Client: The target is a PadR family transcriptional regulator from Bacillota, possibly just one domain of it: MARDQFQTLTEPMYFTLLALGEVRNGAEITSWVEEITKGRIKLAPGTLYALLAQFLENDLIKRVEVEKKGKHYVITEEGRDLLDEEVRRLRLLLSNYDKYFTN

The starting design is an 82-residue minibinder: QIVVRVIARGGTYRVIIRDPNGNVILDIIVRLPGADLPDRENLDPREGLRAIDRLLAAALRQGRDDAIDALFEAWKIVARFV

Here is the predicted structure of the unmutated complex.
């Protein structure tokens, strides 16, 4: 089922969607994610385009044509909702750690 | 097992994917001027995927959407066998 694949987001998924809060092409996504993660996440081209295809198929992002600059992408409202749900999940995890982990 | 071949001629790259019987599954040609990537023969799926990733990286840097689309189709086929 389509939504089962997005119940939690991998870090590549998370940061790619985050990058697409602004209109970006594939090279810009790769550069932005590498910069913000301080080199920890380097998206291989095939992996990036598999993620973009998956996000397009599920209406989480949309293609934007930028004249003479090629294919660009941006997050949709549905993609923003999914990202917001993941952020709520992560905040709950942190809250539970803070509350129950006494080591 | 599938076999991947990359034929480099100047800035032109042909990617051929064959099944275990030698039948052509995919045969594409892309132009990536100045990429300077070598010929690769008899690549297994993992080697083939890495070779296609290098071509994709070049296509991405050059903003060549047609090459990106074609190379990604090749990537998807090979990835099924890794």
């Amino acid at each position: 089922m389509a939504r089962d694949q997005f119940q939690t987001l991998t870090e590549p998924m998370y940061f790619t969607l985050l990058a697409l809060g602004e209109v970006r092409n594939g090279a810009e996504i790769t550069s932005w994610v590498e910069e913000i993660t301080k080199g920890r996440i380097k998206l291989a081209p095939g992996t990036l385009y598999a993620l973009l295809a998956q996000f397009l198929e599920n209406d989480l992002i949309k293609r934007v044509e930028v004249e003479k600059k090629g294919k660009h992408y941006v997050i949709t409202e549905e993609g923003r909702d999914l990202l917001d749900e993941e952020v709520r999940r992560l905040r709950l995890l942190l809250s539970n750690y803070d509350k129950y982990f006494t080591n | 097992q599938i076999v991947v071949r990359v034929i480099a001629r100047g800035g032109t790259y042909r990617v051929i994917i064959r099944d275990p019987n030698g039948n052509v599954i995919l045969d594409i040609i892309v132009r990536l001027p100045g990429a300077d990537l070598p010929d690769r023969e008899n690549l297994d799926p993992r080697e083939g995927l890495r070779a296609i990733d290098r071509l994709l990286a070049a296509a991405l840097r050059q903003g060549r959407d047609d090459a990106i689309d074609a190379l990604f189709e090749a990537w998807k086929i090979v990835a099924r066998f890794v």

Where does it sit on the target?

Consultant: On a mostly helical site. All structures and binding effects here are computed, not measured. On binder helix 1, Asp53 meets target Gly46, Leu56 meets target Pro45, and Leu60 lies against target Gly26, Ala27 and Tyr49. On binder helix 2, Ile68, Phe72 and Trp75 together cover target Gly46, Tyr49 and Ala50, while binder Asp65 and Asp69 engage target Lys71. Each binder mutant is compared with the parent, the best design so far.

Client: Is predicted binding preserved, improved or reduced following Asp53 to Ile with Phe72 to Tyr?

Consultant: Greatly reduced, with no reliable pose predicted. Isoleucine cannot make the aspartate's hydrogen bond to the target Gly46 backbone, and tyrosine adds a hydroxyl to a ring resting on target Tyr49 and Ala50. Either could be responsible.

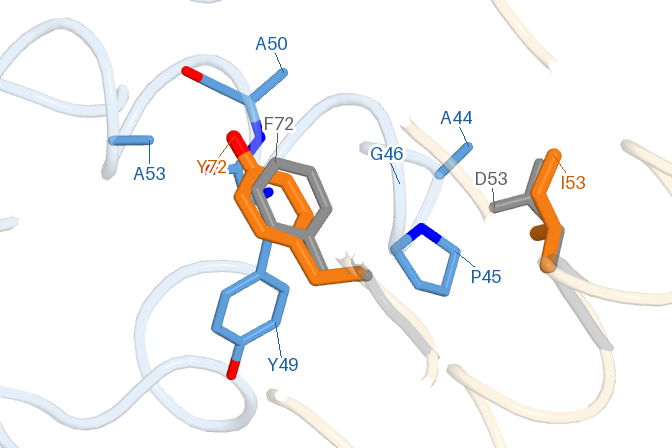
Asp53 to Ile and Phe72 to Tyr, overlaid on the parent's pose near target Gly46 and Tyr49, with old side chains gray, new ones orange and target residues blue. These views use one predicted model apiece and draw its polar contacts as dashes; only those that persist from model to model count as bonds in the text.

Client: Would you expect Phe72 to Gln to destabilise the complex?

Consultant: Yes, severe destabilisation is expected. The mutant has no convincing placement, probably because a flexible polar amide replaces the ring covering target Tyr49 and Ala50.

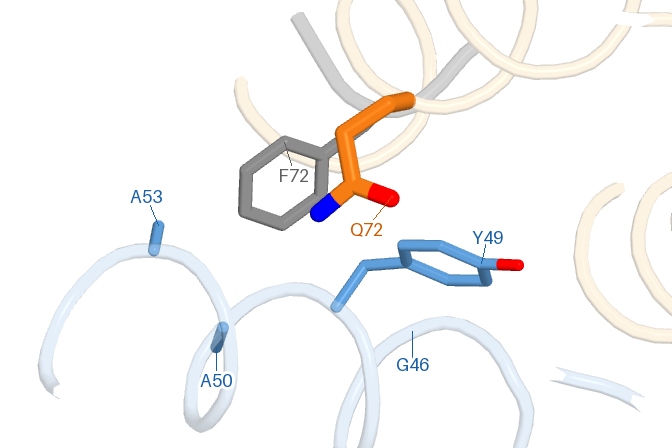
Phe72 to Gln beside target Tyr49 and Ala50.

Client: Does Leu60 to Asp make this a weaker binder in the predictions?

Consultant: Not weaker; predicted to be much stronger, in fact. Aspartate keeps leucine's contacts with target Gly26, Ala27 and Tyr49, and adds hydrogen bonds to the Ala27 backbone and Tyr49, apparently satisfying polar groups that leucine cannot. Binder Asp65 also gains contact with target Gly70, and binder Trp75 with target Thr47. This becomes the parent.

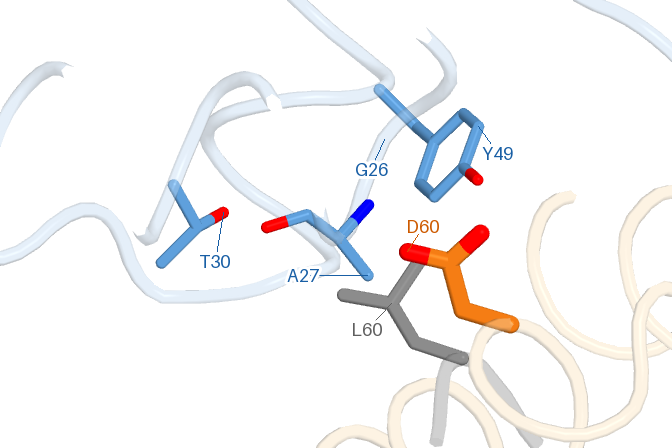
Leu60 to Asp beside target Gly26, Ala27 and Tyr49.

Client: How would you describe the impact of Trp75 to Val?

Consultant: Strongly negative, the predictions suggest. Tryptophan spreads across target Gly46, Thr47 and Ala50. Valine is probably too short to cover these small residues, and no dependable pose emerges.

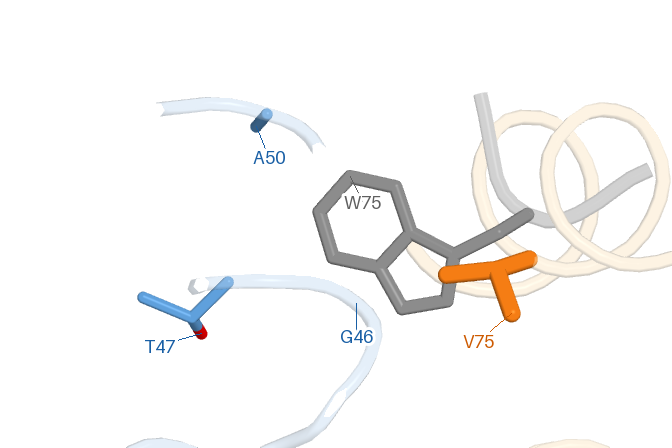
Trp75 to Val beside target Gly46, Thr47 and Ala50.

Client: Is Ile25 to Leu favourable or unfavourable?

Consultant: Neither; it is modelled as neutral. This position on binder strand 3 makes no consistent target contact with either side chain. The parent keeps isoleucine.

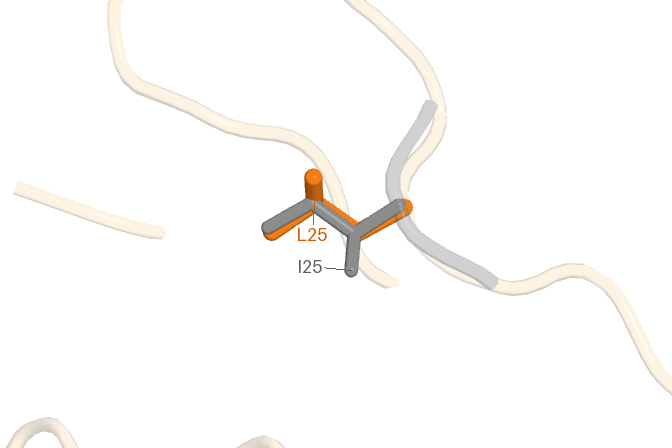
Ile25 to Leu, with no target residue nearby.

Client: Does Leu49 to Phe preserve, improve or reduce modelled binding?

Consultant: Modelled binding is sharply reduced. Neither residue at this site on binder helix 1 steadily touches the target, so the contacts don't explain the loss.

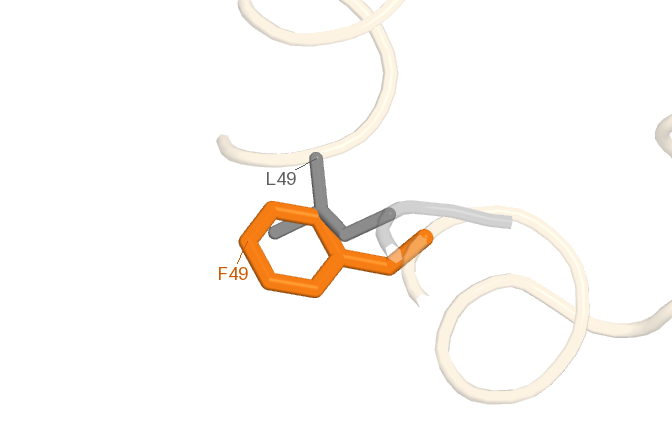
Leu49 to Phe, with no target residue close enough to show.

Client: Would Asp60 to Met with Trp75 to Val be expected to destabilise the complex?

Consultant: Yes, it is predicted to be far less stable, and its arrangement becomes uncertain. Methionine lacks the oxygens that bond to target Ala27 and Tyr49, but Trp75 to Val is very damaging alone, so this says little about methionine.

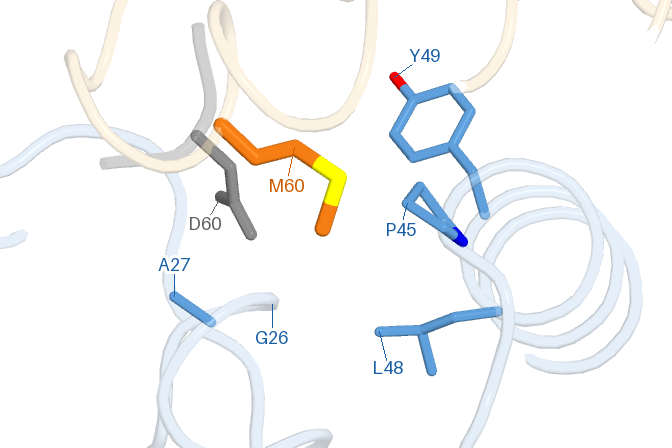
Asp60 to Met beside target Ala27, Pro45 and Tyr49.

Client: Might Ala57 to Met give a weaker predicted binder?

Consultant: Not weaker, just about equivalent as computed. On binder helix 1, alanine only grazes target Pro45, whereas methionine rests against it. The extra contact brings no clear benefit, so alanine stays.

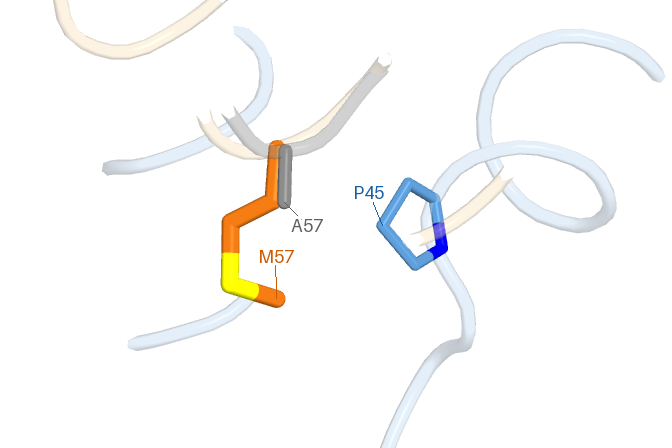
Ala57 to Met beside target Pro45.

Client: What is the impact of combining Leu49 to Phe with Trp75 to Val?

Consultant: Very negative in the predictions, as each is separately. No trustworthy pose remains. A new ring at binder position 49 evidently doesn't compensate for removing the one over target Gly46, Thr47 and Ala50.

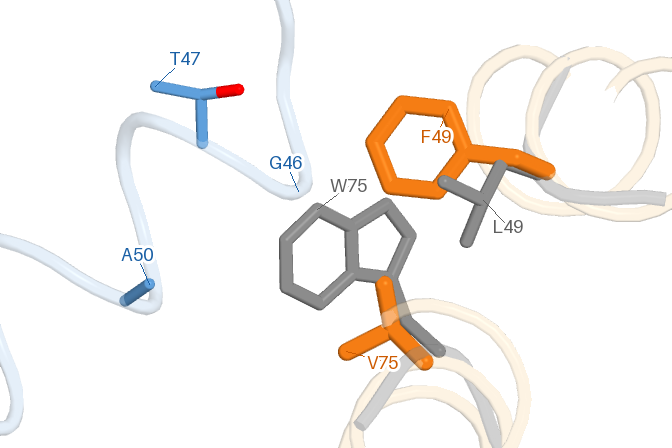
Trp75 to Val and Leu49 to Phe, overlaid on the parent's pose, with target Gly46, Thr47 and Ala50.

Client: Is Asp65 to Arg favourable or unfavourable?

Consultant: Highly unfavourable, as modelled. Binder Asp65 touches target Gly70 and Lys71 and hydrogen-bonds to the latter's backbone. Target Glu65 is close, so a positive charge might seem attractive, yet the mutant cannot be placed reliably. Arginine's side chain cannot accept a backbone hydrogen bond, and target Lys71 may repel it.

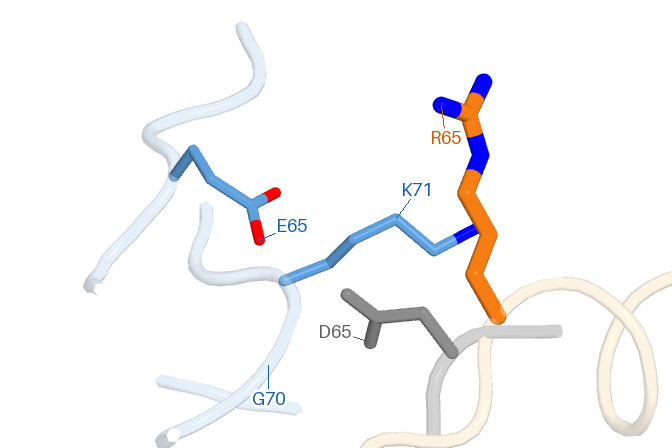
Asp65 to Arg beside target Glu65, Gly70 and Lys71.

Client: Is computed binding preserved, improved or reduced after Phe72 to Leu?

Consultant: Computed binding is much reduced. Leucine still touches target Tyr49 and Ala50 but loses target Ala53. Binder Asp60 also loses its packing against target Gly26 and Ala27, and binder Asp65 against target Gly70. The ring may help seat both helices, which hydrophobicity alone seems unable to do.

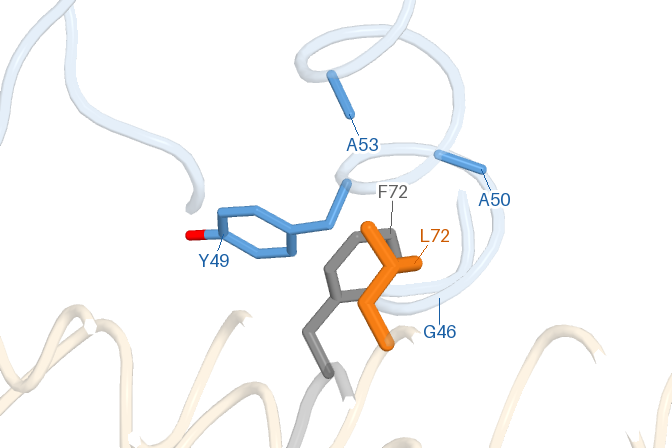
Phe72 to Leu beside target Tyr49, Ala50 and Ala53.

Client: Would you expect Asp65 to Glu with Phe72 to Tyr to destabilise the complex?

Consultant: Yes, it is expected to be less stable. Glutamate retains the contacts with target Gly70 and Lys71, including the backbone hydrogen bond, and no longer lies close to target Glu65. Tyrosine keeps target Tyr49 and Ala50 but loses Ala53. That loss may matter, though the two mutations' effects cannot be separated.

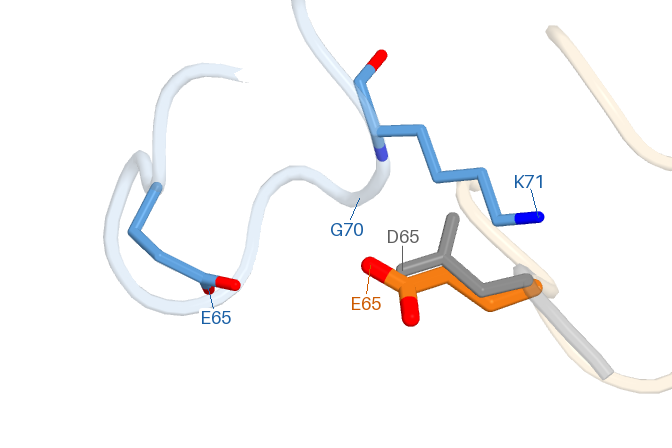
Asp65 to Glu beside target Glu65, Gly70 and Lys71.

Client: I wonder whether Leu56 to Val weakens predicted binding.

Consultant: Yes, it gives a far weaker predicted binder. Valine keeps leucine's contact with target Pro45 and even adds target Tyr49, so the contacts offer no clear explanation. Its shorter, beta-branched side chain may suit the helix poorly.

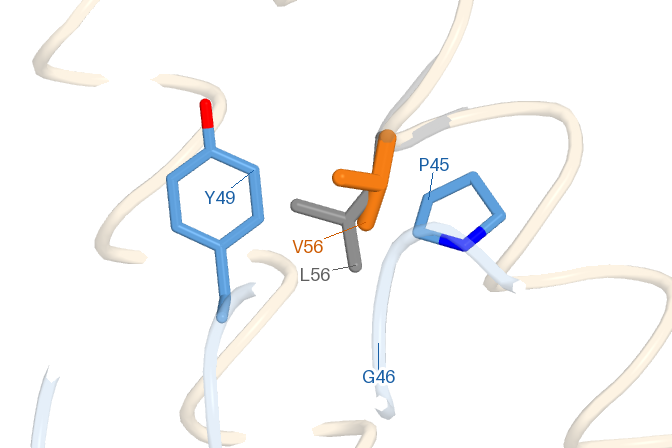
Leu56 to Val beside target Pro45 and Tyr49.

Client: How would you describe the effect of Asp53 to Pro?

Consultant: Strongly negative, by prediction. The parent's aspartate lies against target Pro45 and hydrogen-bonds to the target Gly46 backbone. Proline cannot supply that bond and may distort helix 1, and no credible pose results.

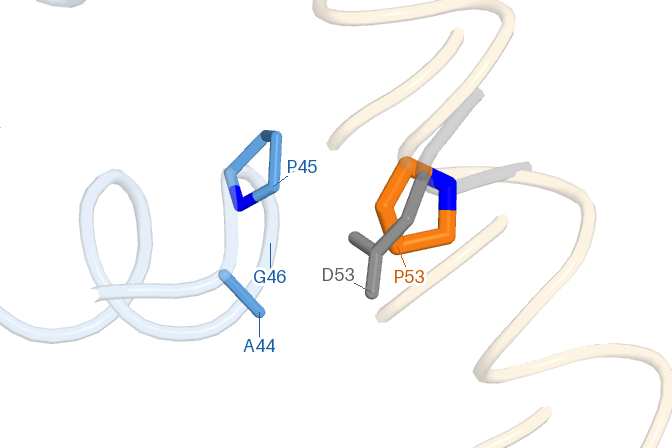
Asp53 to Pro, overlaid on the parent's pose near target Ala44, Pro45 and Gly46.

Client: And is Asp53 to Met favourable or unfavourable?

Consultant: Predicted to be very unfavourable, again without a settled pose. Methionine suits helices well, so the missing hydrogen bond to target Gly46 is the likelier problem shared by the replacements here.

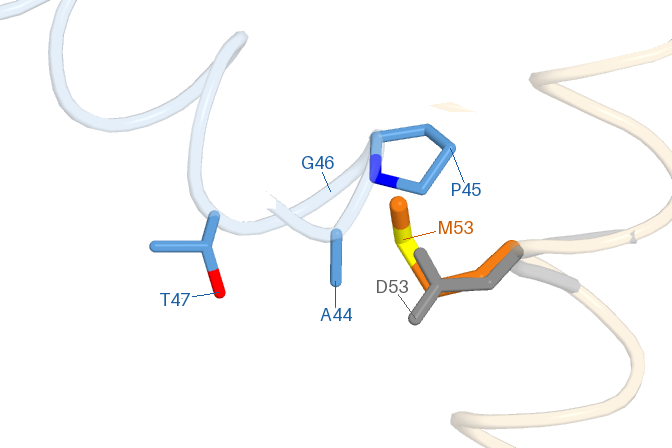
Asp53 to Met beside target Pro45 and Gly46.

Client: Does Asp60 to Ser preserve, improve or reduce predicted binding?

Consultant: It improves predicted binding, and this mutant becomes the parent. Serine still touches target Ala27 and hydrogen-bonds to target Tyr49, but gives up target Gly26 and the Ala27 backbone bond. Binder Leu56 now reaches target Tyr49. Perhaps a small neutral group costs less to bury than a charge.

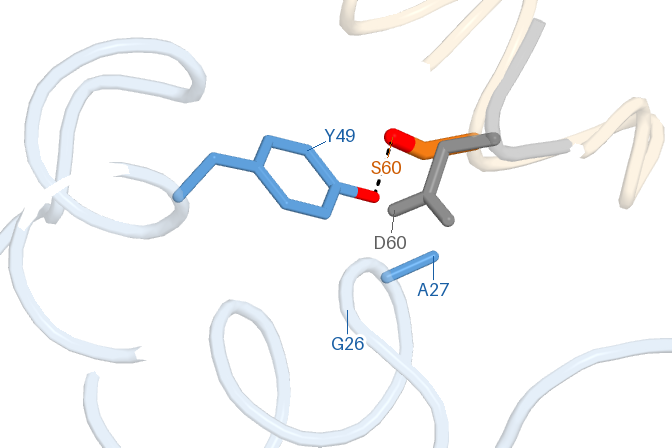
Asp60 to Ser beside target Gly26, Ala27 and Tyr49.

Client: Would you expect Ile52 to Leu with Ser60 to Met to destabilise the complex?

Consultant: No, it is predicted to be stabilised, and both mutations carry forward. Methionine trades serine's hydrogen bond for broader packing across target Gly26, Ala27, Pro45 and Tyr49. Binder Leu56 loses contact with target Tyr49, and binder Asp65 with target Gly70. Binder position 52 has no lasting target contact either way. Methionine's packing is a plausible cause, but Leu52 could contribute indirectly.

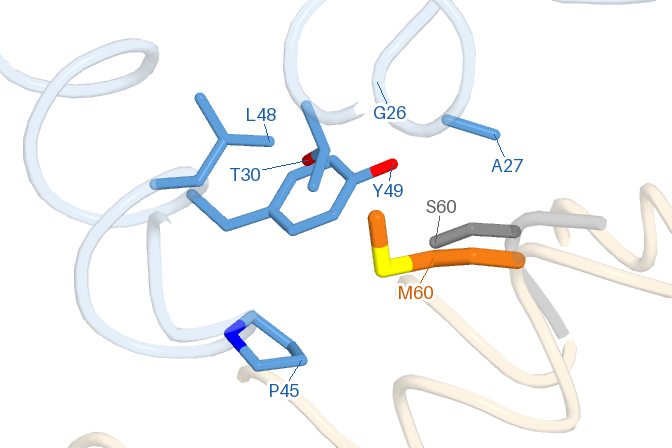
Ser60 to Met beside target Gly26, Ala27, Pro45 and Tyr49.

Client: Does Asp65 to Glu with Trp75 to Thr make a weaker binder as modelled?

Consultant: Yes, a much weaker one is predicted, with no well-defined pose. Threonine, like valine, probably cannot replace tryptophan over target Gly46 and Ala50. Lengthening the acid that bonds to the target Lys71 backbone may also contribute.

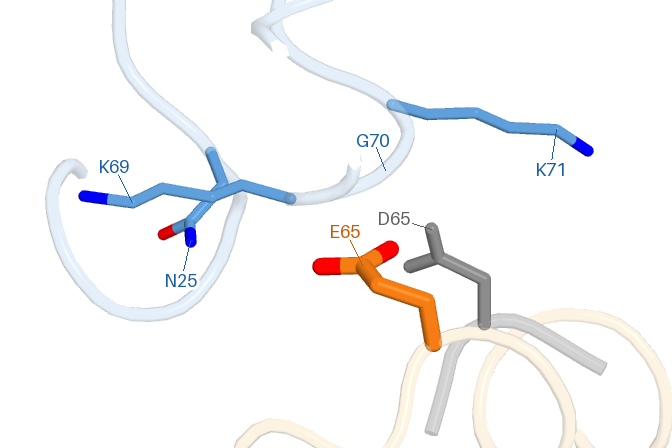
Asp65 to Glu beside target Lys69, Gly70 and Lys71.

Client: What impact does Ile25 to Leu with Met60 to Leu have?

Consultant: A large negative one, according to the predictions. Binder Leu60 touches only target Pro45, losing Gly26, Ala27 and Tyr49, although binder Asp65 no longer sits near the like charge of target Glu65. Ile25 to Leu stays off the interface and looks neutral alone in an earlier parent, which points to position 60. Branched leucine may fit this surface less well than flexible methionine.

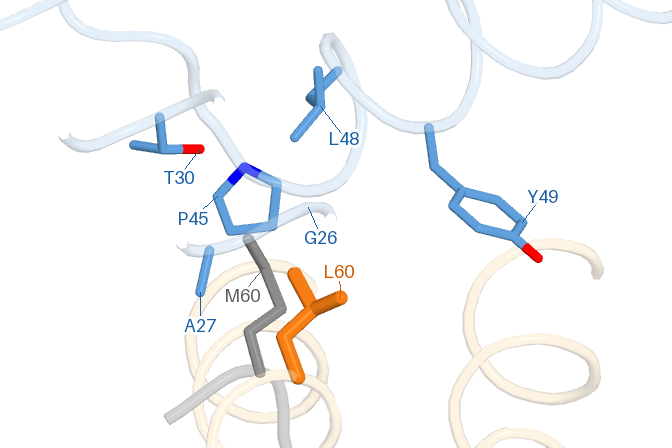
Met60 to Leu beside target Gly26, Ala27, Pro45 and Tyr49.

Client: Which design is best overall?

Consultant: The one carrying Ile52 to Leu and Leu60 to Met, predicted to bind far better than the start, with a confidently modelled interface: QIVVRVIARGGTYRVIIRDPNGNVILDIIVRLPGADLPDRENLDPREGLRALDRLLAAAMRQGRDDAIDALFEAWKIVARFV

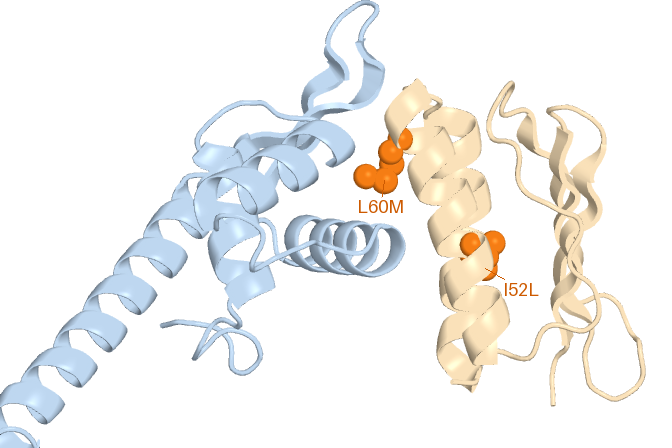
The final complex, with the target pale blue, the binder pale orange, and binder Leu52 and Met60 as orange spheres.

Client: So what does this target want from a binder?

Consultant: The predictions favour large aromatics on binder helix 2: Phe72 over target Tyr49, Ala50 and Ala53, and Trp75 over target Gly46 and Ala50. They favour aspartates at binder positions 53 and 65, hydrogen-bonding to the backbones of target Gly46 and Lys71, and binder Leu56 against target Pro45. Binder Ile68 touches target Tyr49 and binder Asp69 forms a salt bridge with target Lys71, though no mutant tests either.

Binder position 60 accepts varied chemistry. Aspartate and serine hydrogen-bond to target Tyr49, while broadly packing methionine, alongside binder Leu52, fares best.

In the binder, the predictions argue against leucine at 60, shrinking either aromatic, replacing Asp53 with a nonpolar residue, arginine at 65 and valine at 56. They also disfavour phenylalanine at 49, even though it has no steady contact with the target.